User: A proline sits between a glutamine and a glycine in one loop of my target, a GrlR family regulatory protein from Shewanella algae. An antibody Fv is modelled against that loop and the neighbouring strands.

Target: MLVDGIYKVSFGSNVGMSGQGLVTISNGSVNGGDFGYLYQGAIKESSSGLEATLNISQHDKSAQSVFGSLTNFTLVLGGTLLNDKSFNVSGAVAEQPGLQITINGFFLKPLV

Starting Fv: VH: EVQLVESGGGLVQPGGSLRLSCAASGFTFRLYYMHWVRQAPGKGLEWVASIVASVGKTYYADSVKGRFTISADTSKNTAYLQMNSLRAEDTAVYYCARQDILFGSPNAFDYWGQGTLVTVSS VL: DIQMTQSPSSLSASVGDRVTITCRASQSIYNVLAWYQQKPGKAPKLLIYSASSLQSGVPSRFSGSRSGTDFTLTISSLQPEDFATYYCQQNYSAYGTFGQGTKVEIK

Backbone model:
Amino acid sequence: MLVDGIYKVSFGSNVGMSGQGLVTISNGSVNGGDFGYLYQGAIKESSSGLEATLNISQHDKSAQSVFGSLTNFTLVLGGTLLNDKSFNVSGAVAEQPGLQITINGFFLKPLV
Amino acid sequence: EVQLVESGGGLVQPGGSLRLSCAASGFTFRLYYMHWVRQAPGKGLEWVASIVASVGKTYYADSVKGRFTISADTSKNTAYLQMNSLRAEDTAVYYCARQDILFGSPNAFDYWGQGTLVTVSS
Amino acid sequence: DIQMTQSPSSLSASVGDRVTITCRASQSIYNVLAWYQQKPGKAPKLLIYSASSLQSGVPSRFSGSRSGTDFTLTISSLQPEDFATYYCQQNYSAYGTFGQGTKVEIK
Repeated sequence: MLVDGIYKVSFGSNVGMSGQGLVTISNGSVNGGDFGYLYQGAIKESSSGLEATLNISQHDKSAQSVFGSLTNFTLVLGGTLLNDKSFNVSGAVAEQPGLQITINGFFLKPLV
Repeated sequence: EVQLVESGGGLVQPGGSLRLSCAASGFTFRLYYMHWVRQAPGKGLEWVASIVASVGKTYYADSVKGRFTISADTSKNTAYLQMNSLRAEDTAVYYCARQDILFGSPNAFDYWGQGTLVTVSS
Repeated sequence: DIQMTQSPSSLSASVGDRVTITCRASQSIYNVLAWYQQKPGKAPKLLIYSASSLQSGVPSRFSGSRSGTDFTLTISSLQPEDFATYYCQQNYSAYGTFGQGTKVEIK
């Protein structure tokens, strides 16, 4: 069971770019971002491991994502809990499944 | 073991409707793209429609847009293709296939059903 | 839309021949291309994924390669069981487009 908290997320894409961000996870709800993009969605446990869906939207027009010029997209993600404070998920952009991403999450602090 | 089983094919007159089913077993298809691909007699493969059940997104070939609807019932591990306003050129074997998008997977249609025949004829 | 142009449409070859089938994508799809084999009356079978990766259980005489937007399936020594139709497919977009197919006939 993934604990609620503030998480650091590190990610890399199959097109060679990488990035980092921060998210809050509260009762499966995921909200956060980085200097250029907002991340909003959900993460849950299923019989096959973790499932996550994230909507990614640009808030700074000068920024690029790990997929280059995409400004708004949905990530379809699956993976595993490594423990109650860390996870690994991977998947793709829903519209363009050839664009793939791997995300590692690591707990930093509890929510207030 | 992964299996996909199509059903619901048959003979139908032009303008009629059919609903195809793809029952999946051996995996939880909520994390996969589920696809319908058709093949007219003596012809090549034509992609028809796709669904990503976890996000509810659907995609259609231009040739079927507005007439066909893909859907999924994750509680039954089953995908559906509702085909309305059928035409003679829709006559084909209809396959369902899965696409695994997780890291380390083929990101290709690694499992296919055996197909169900739809014949649209007066 | 991403178009896949596959050639030739058919070919005849003898057992033991080296066979080459090509596909060209209308735009960059990176390596997100699959090759399928289909025998009469059967569903397609995945042979090659990610342009060059061999699917489990597929004989090593099959190989795939990429140069830019040009992709090649090679059968190094054709066997009688390789009589089939072969399709390329891009999976870069959600609109997974197939090539027209190549029918391989054994002389």

H: and L: mark the antibody's heavy and light chains, each numbered sequentially, and unprefixed residues are the target's. The starting Fv is the first reference.

Expert: The structures and binding changes here are all predictions, not measurements.

User: Is the design with H:Phe103Leu and L:Ala94Arg predicted to bind more strongly than the reference?

Expert: No, more weakly, so the reference stays. In CDR-H3, leucine touches Asn14 and Gln100 but lacks phenylalanine's backbone hydrogen bond to Ser90. In CDR-L3, arginine still meets Glu95 but loses alanine's backbone bond to it. Bonds to Pro97 and Gly98 also go, and either mutation could be responsible.

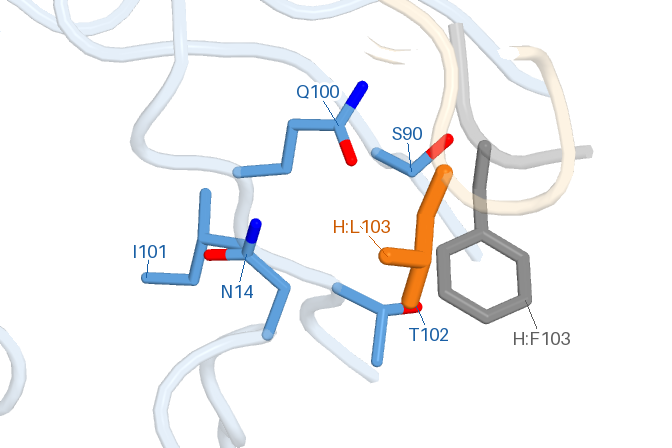
H:Phe103Leu near Asn14, Ser90 and Gln100, with the old side chain gray, the new one orange and target residues blue. These views use one predicted model apiece and draw its polar contacts as dashes; the discussion ignores those that don't recur across predictions.

User: Do H:Tyr59Ile and L:Val32Ala cost any predicted binding?

Expert: Yes, a great deal, and both are dropped. The CDR-H2 tyrosine hydrogen-bonds to the Ala94 backbone and lies against Glu95, while the CDR-L1 valine covers Gly98. Smaller side chains may leave that loop unsupported, but the new complex is too uncertain to tell.

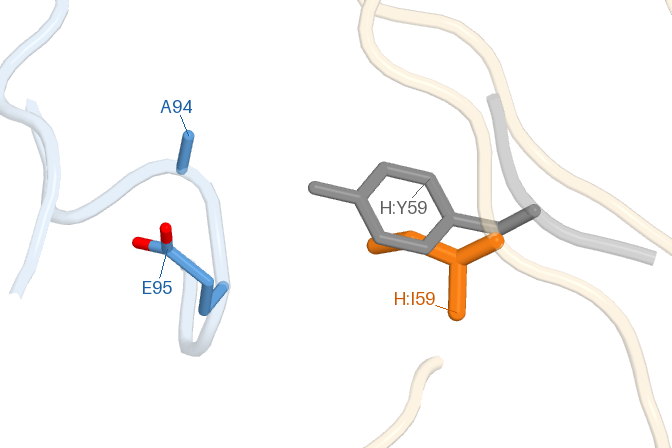
H:Tyr59Ile beside Ala94 and Glu95.

User: Does H:Arg30Tyr compromise predicted binding?

Expert: No, it roughly matches the reference, which stays. This CDR-H1 arginine forms a salt bridge with Glu51 but also sits near the positive Lys44. Tyrosine keeps contact with Glu51 without any charge, so the lost attraction and relieved repulsion may cancel.

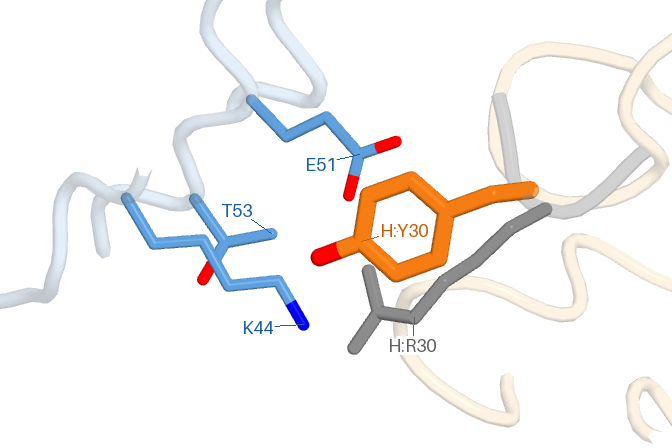
H:Arg30Tyr with Lys44, Glu51 and Thr53.

User: Should H:Val55Arg with L:Asn91Tyr make a stronger binder?

Expert: No, a far weaker one is predicted, and neither is kept. The CDR-H2 valine rests on Thr53 and Val76, and the CDR-L3 asparagine grazes Pro97 and Gly98. Both replacements are larger and may crowd the interface, though no reliable placement emerges to check this.

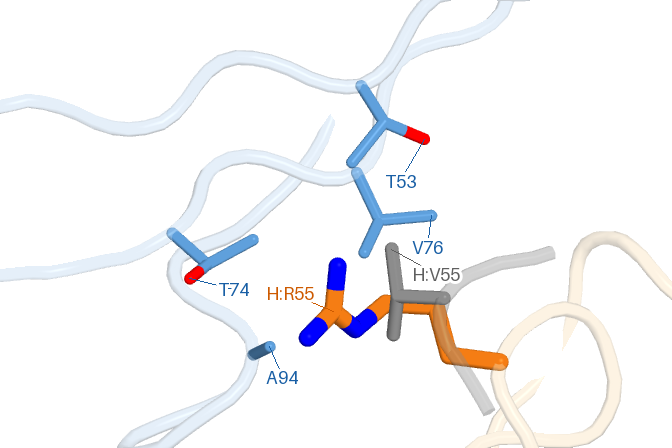
H:Val55Arg near Thr53, Thr74 and Val76.

User: Is there a predicted cost to L:Asn91Val?

Expert: No, binding holds about level, and the reference is unchanged. Where asparagine only brushes the loop, valine makes a backbone hydrogen bond with Gly98. That bond needs no particular side chain, so the position seems to tolerate a compact substitute.

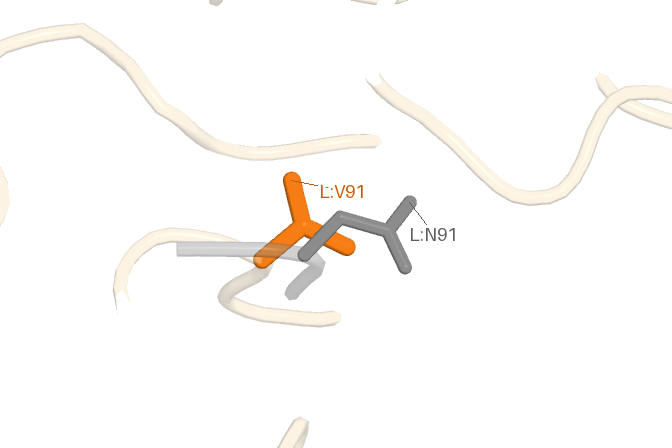
L:Asn91Val, with no target residue close enough to be drawn.

User: Do H:Ser54Met and H:Gln99Arg compromise modelled binding?

Expert: No, they improve it, and this becomes the reference. In CDR-H2, serine hardly reaches Thr53 and Val76, whereas the longer, nonpolar methionine lies against Glu51 and Val76. In CDR-H3, arginine turns glutamine's glancing touch on Pro97 into real packing. Both plausibly fill empty space, but this design cannot divide the credit.

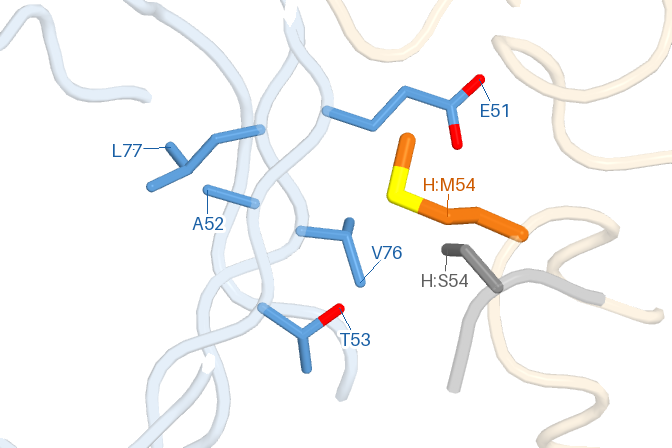
H:Ser54Met among Glu51, Thr53, Val76 and Leu77.

User: Is the H:Ser105Leu and H:Asn107Tyr design expected to bind more strongly?

Expert: No, far more weakly, so it is set aside. Both original CDR-H3 residues skim Gln100, and the asparagine also skims Pro97 and Gly98. Light contact need not mean spare room, but with no trustworthy model of the new complex, crowding is only a guess.

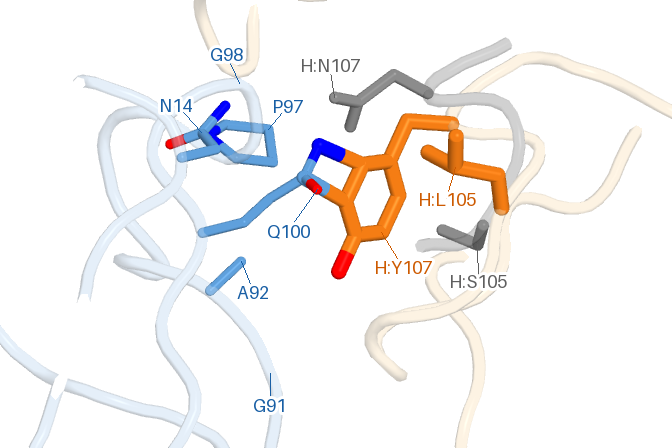
H:Ser105Leu and H:Asn107Tyr near Pro97, Gly98 and Gln100.

User: Does L:Tyr92Trp cost anything in the predictions?

Expert: No, it gains binding and becomes the reference. The CDR-L3 tyrosine lies across Gln96, Gly98 and Leu99. Tryptophan keeps those contacts and the backbone bond with Gly98, and also reaches Val15. Its broader ring, spanning two target loops, apparently outweighs the loss of tyrosine's side-chain hydrogen bond to Gln96.

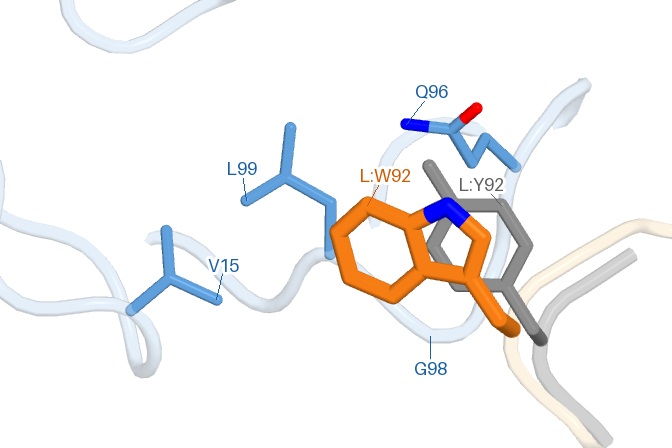
L:Tyr92Trp with Val15, Gln96, Gly98 and Leu99.

User: Is predicted binding compromised by H:Asn107Asp with L:Ser93Gly?

Expert: Yes, severely, and the reference stays. In the current model, asparagine hydrogen-bonds to the Gly98 backbone and contacts Gln100. Aspartate, which lacks the amide donor, loses that bond and scarcely meets Gln100. Nearby, H:Phe103 lets go of Asn14 and Ser90. The CDR-L3 serine has little contact to lose, but glycine may loosen its loop, so the blame is unresolved.

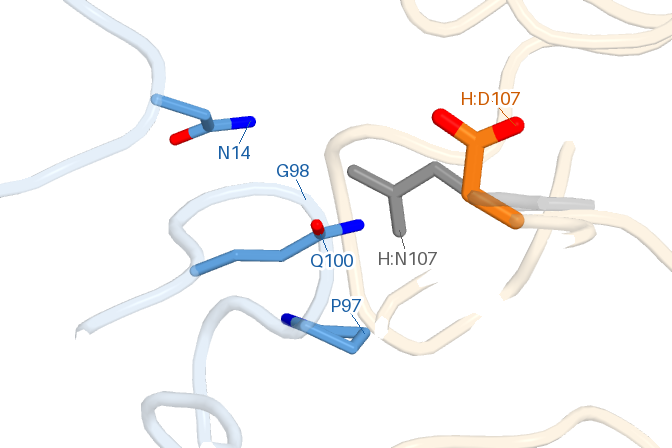
H:Asn107Asp near Pro97, Gly98 and Gln100.

User: Do H:Tyr59Trp and L:Ala94Pro give a stronger predicted binder?

Expert: Yes, stronger, and both enter the reference. Tryptophan trades tyrosine's hydrogen bond to Ala94 for packing over both Ala94 and Glu95. Proline keeps alanine's contact with Pro97, adds Glu95 and may stiffen CDR-L3. H:Lys57 also meets Glu95, so a closer fit around that residue may explain the joint gain.

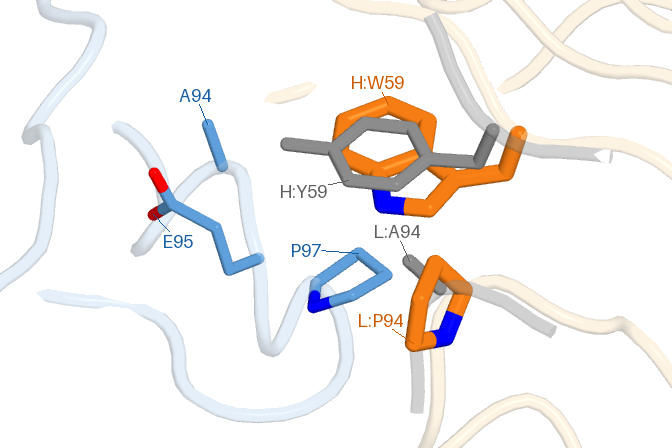
H:Tyr59Trp and L:Ala94Pro around Ala94, Glu95 and Pro97.

User: Does reverting with H:Arg99Gln cost predicted binding?

Expert: Yes, binding is lost, so arginine stays. It rests against Pro97 and hydrogen-bonds to its backbone, which the shorter glutamine hardly reaches. H:Ile101 also loses Leu77. This single mutation shows that the arginine contributes in its own right, probably through reach and hydrogen bonding.

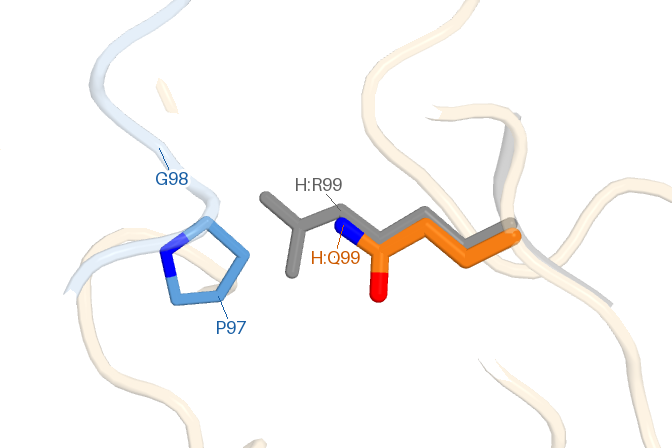
H:Arg99Gln beside Pro97 and Gly98.

User: Does H:Trp59Met compromise binding in the model?

Expert: Yes, it does, and tryptophan is retained. Its ring covers Ala94 and Glu95, whereas methionine finds no lasting contact. H:Lys57, L:Val32 and L:Pro94 each lose a contact too. The position seems to need a flat aromatic surface, beyond mere hydrophobicity.

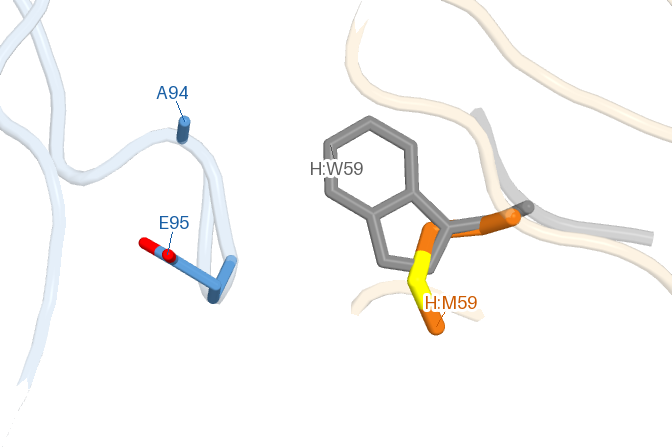
H:Trp59Met beside Ala94 and Glu95.

User: Is the H:Tyr33Ser and H:Lys57Gly design predicted to beat the reference?

Expert: No, it is weaker and is not kept. The CDR-H1 tyrosine hydrogen-bonds to the backbone of Val93 and Ala94 and leans on Pro97. The CDR-H2 lysine touches Thr74 and forms a salt bridge with Glu95. Neither small replacement holds on to the target, though their separate costs are unknown.

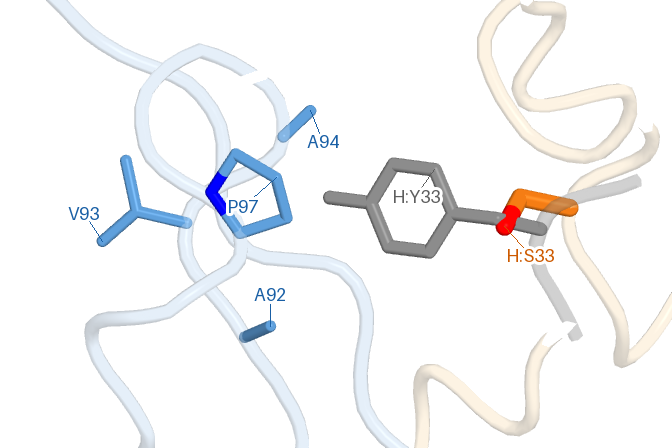
H:Tyr33Ser near Val93, Ala94 and Pro97.

User: Do L:Ser93Gln and L:Pro94Leu carry a predicted cost?

Expert: No, binding holds about even, so the reference stands. Glutamine packs and hydrogen-bonds with Gln96, which serine only brushes. Leucine keeps proline's contact with Pro97 but not Glu95. H:Lys57 also loses packing on Glu95, and H:Arg99 its bond to Pro97, so gains and losses plausibly balance.

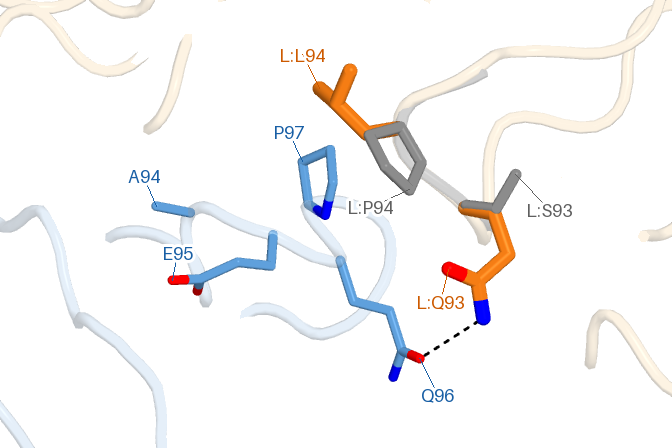
L:Ser93Gln and L:Pro94Leu along Glu95, Gln96 and Pro97.

User: Which design is best overall?

Expert: The one carrying H:Ser54Met, H:Tyr59Trp, H:Gln99Arg, L:Tyr92Trp and L:Ala94Pro. It is predicted to bind far better than the start, with a confidently modelled interface.

Final Fv: VH: EVQLVESGGGLVQPGGSLRLSCAASGFTFRLYYMHWVRQAPGKGLEWVASIVAMVGKTWYADSVKGRFTISADTSKNTAYLQMNSLRAEDTAVYYCARRDILFGSPNAFDYWGQGTLVTVSS VL: DIQMTQSPSSLSASVGDRVTITCRASQSIYNVLAWYQQKPGKAPKLLIYSASSLQSGVPSRFSGSRSGTDFTLTISSLQPEDFATYYCQQNWSPYGTFGQGTKVEIK

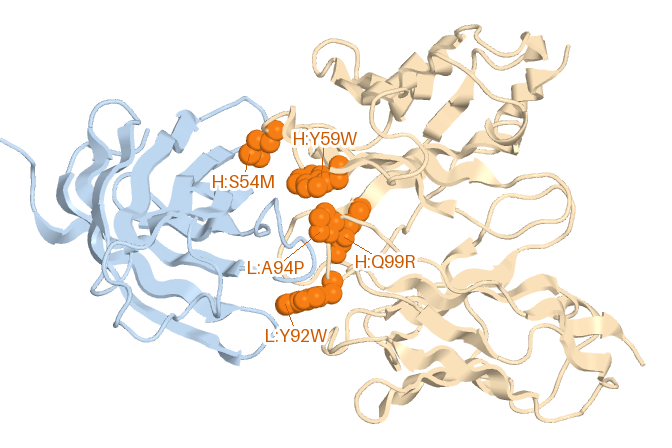
The final complex, with the target pale blue, the binder pale orange and the changed side chains as orange spheres.

User: What does this target want from a binder?

Expert: The predictions favor enclosing the loop from Val93 to Gln100 with rings and with hydrogen bonds to its backbone. The clearest support is for tryptophan at L:92, reaching Val15 and Leu99, an aromatic at H:59 over Ala94 and Glu95, and arginine at H:99 against Pro97. From paired mutations, the predictions also favor keeping H:Tyr33 and H:Asn107 as hydrogen-bond donors, H:Lys57 opposite Glu95, and H:Phe103 by Ser90. On the strands, nonpolar H:Met54, H:Val55 and H:Ile101 cover Val76.

H:30, L:91 and the L:93 and L:94 pair tolerate some change. The predictions argue against trimming the residues that hold the loop. Arginine at H:55 or L:94, aspartate at H:107, and bulk at H:105, H:107 or L:91 are also suspect, although each appears only alongside another mutation.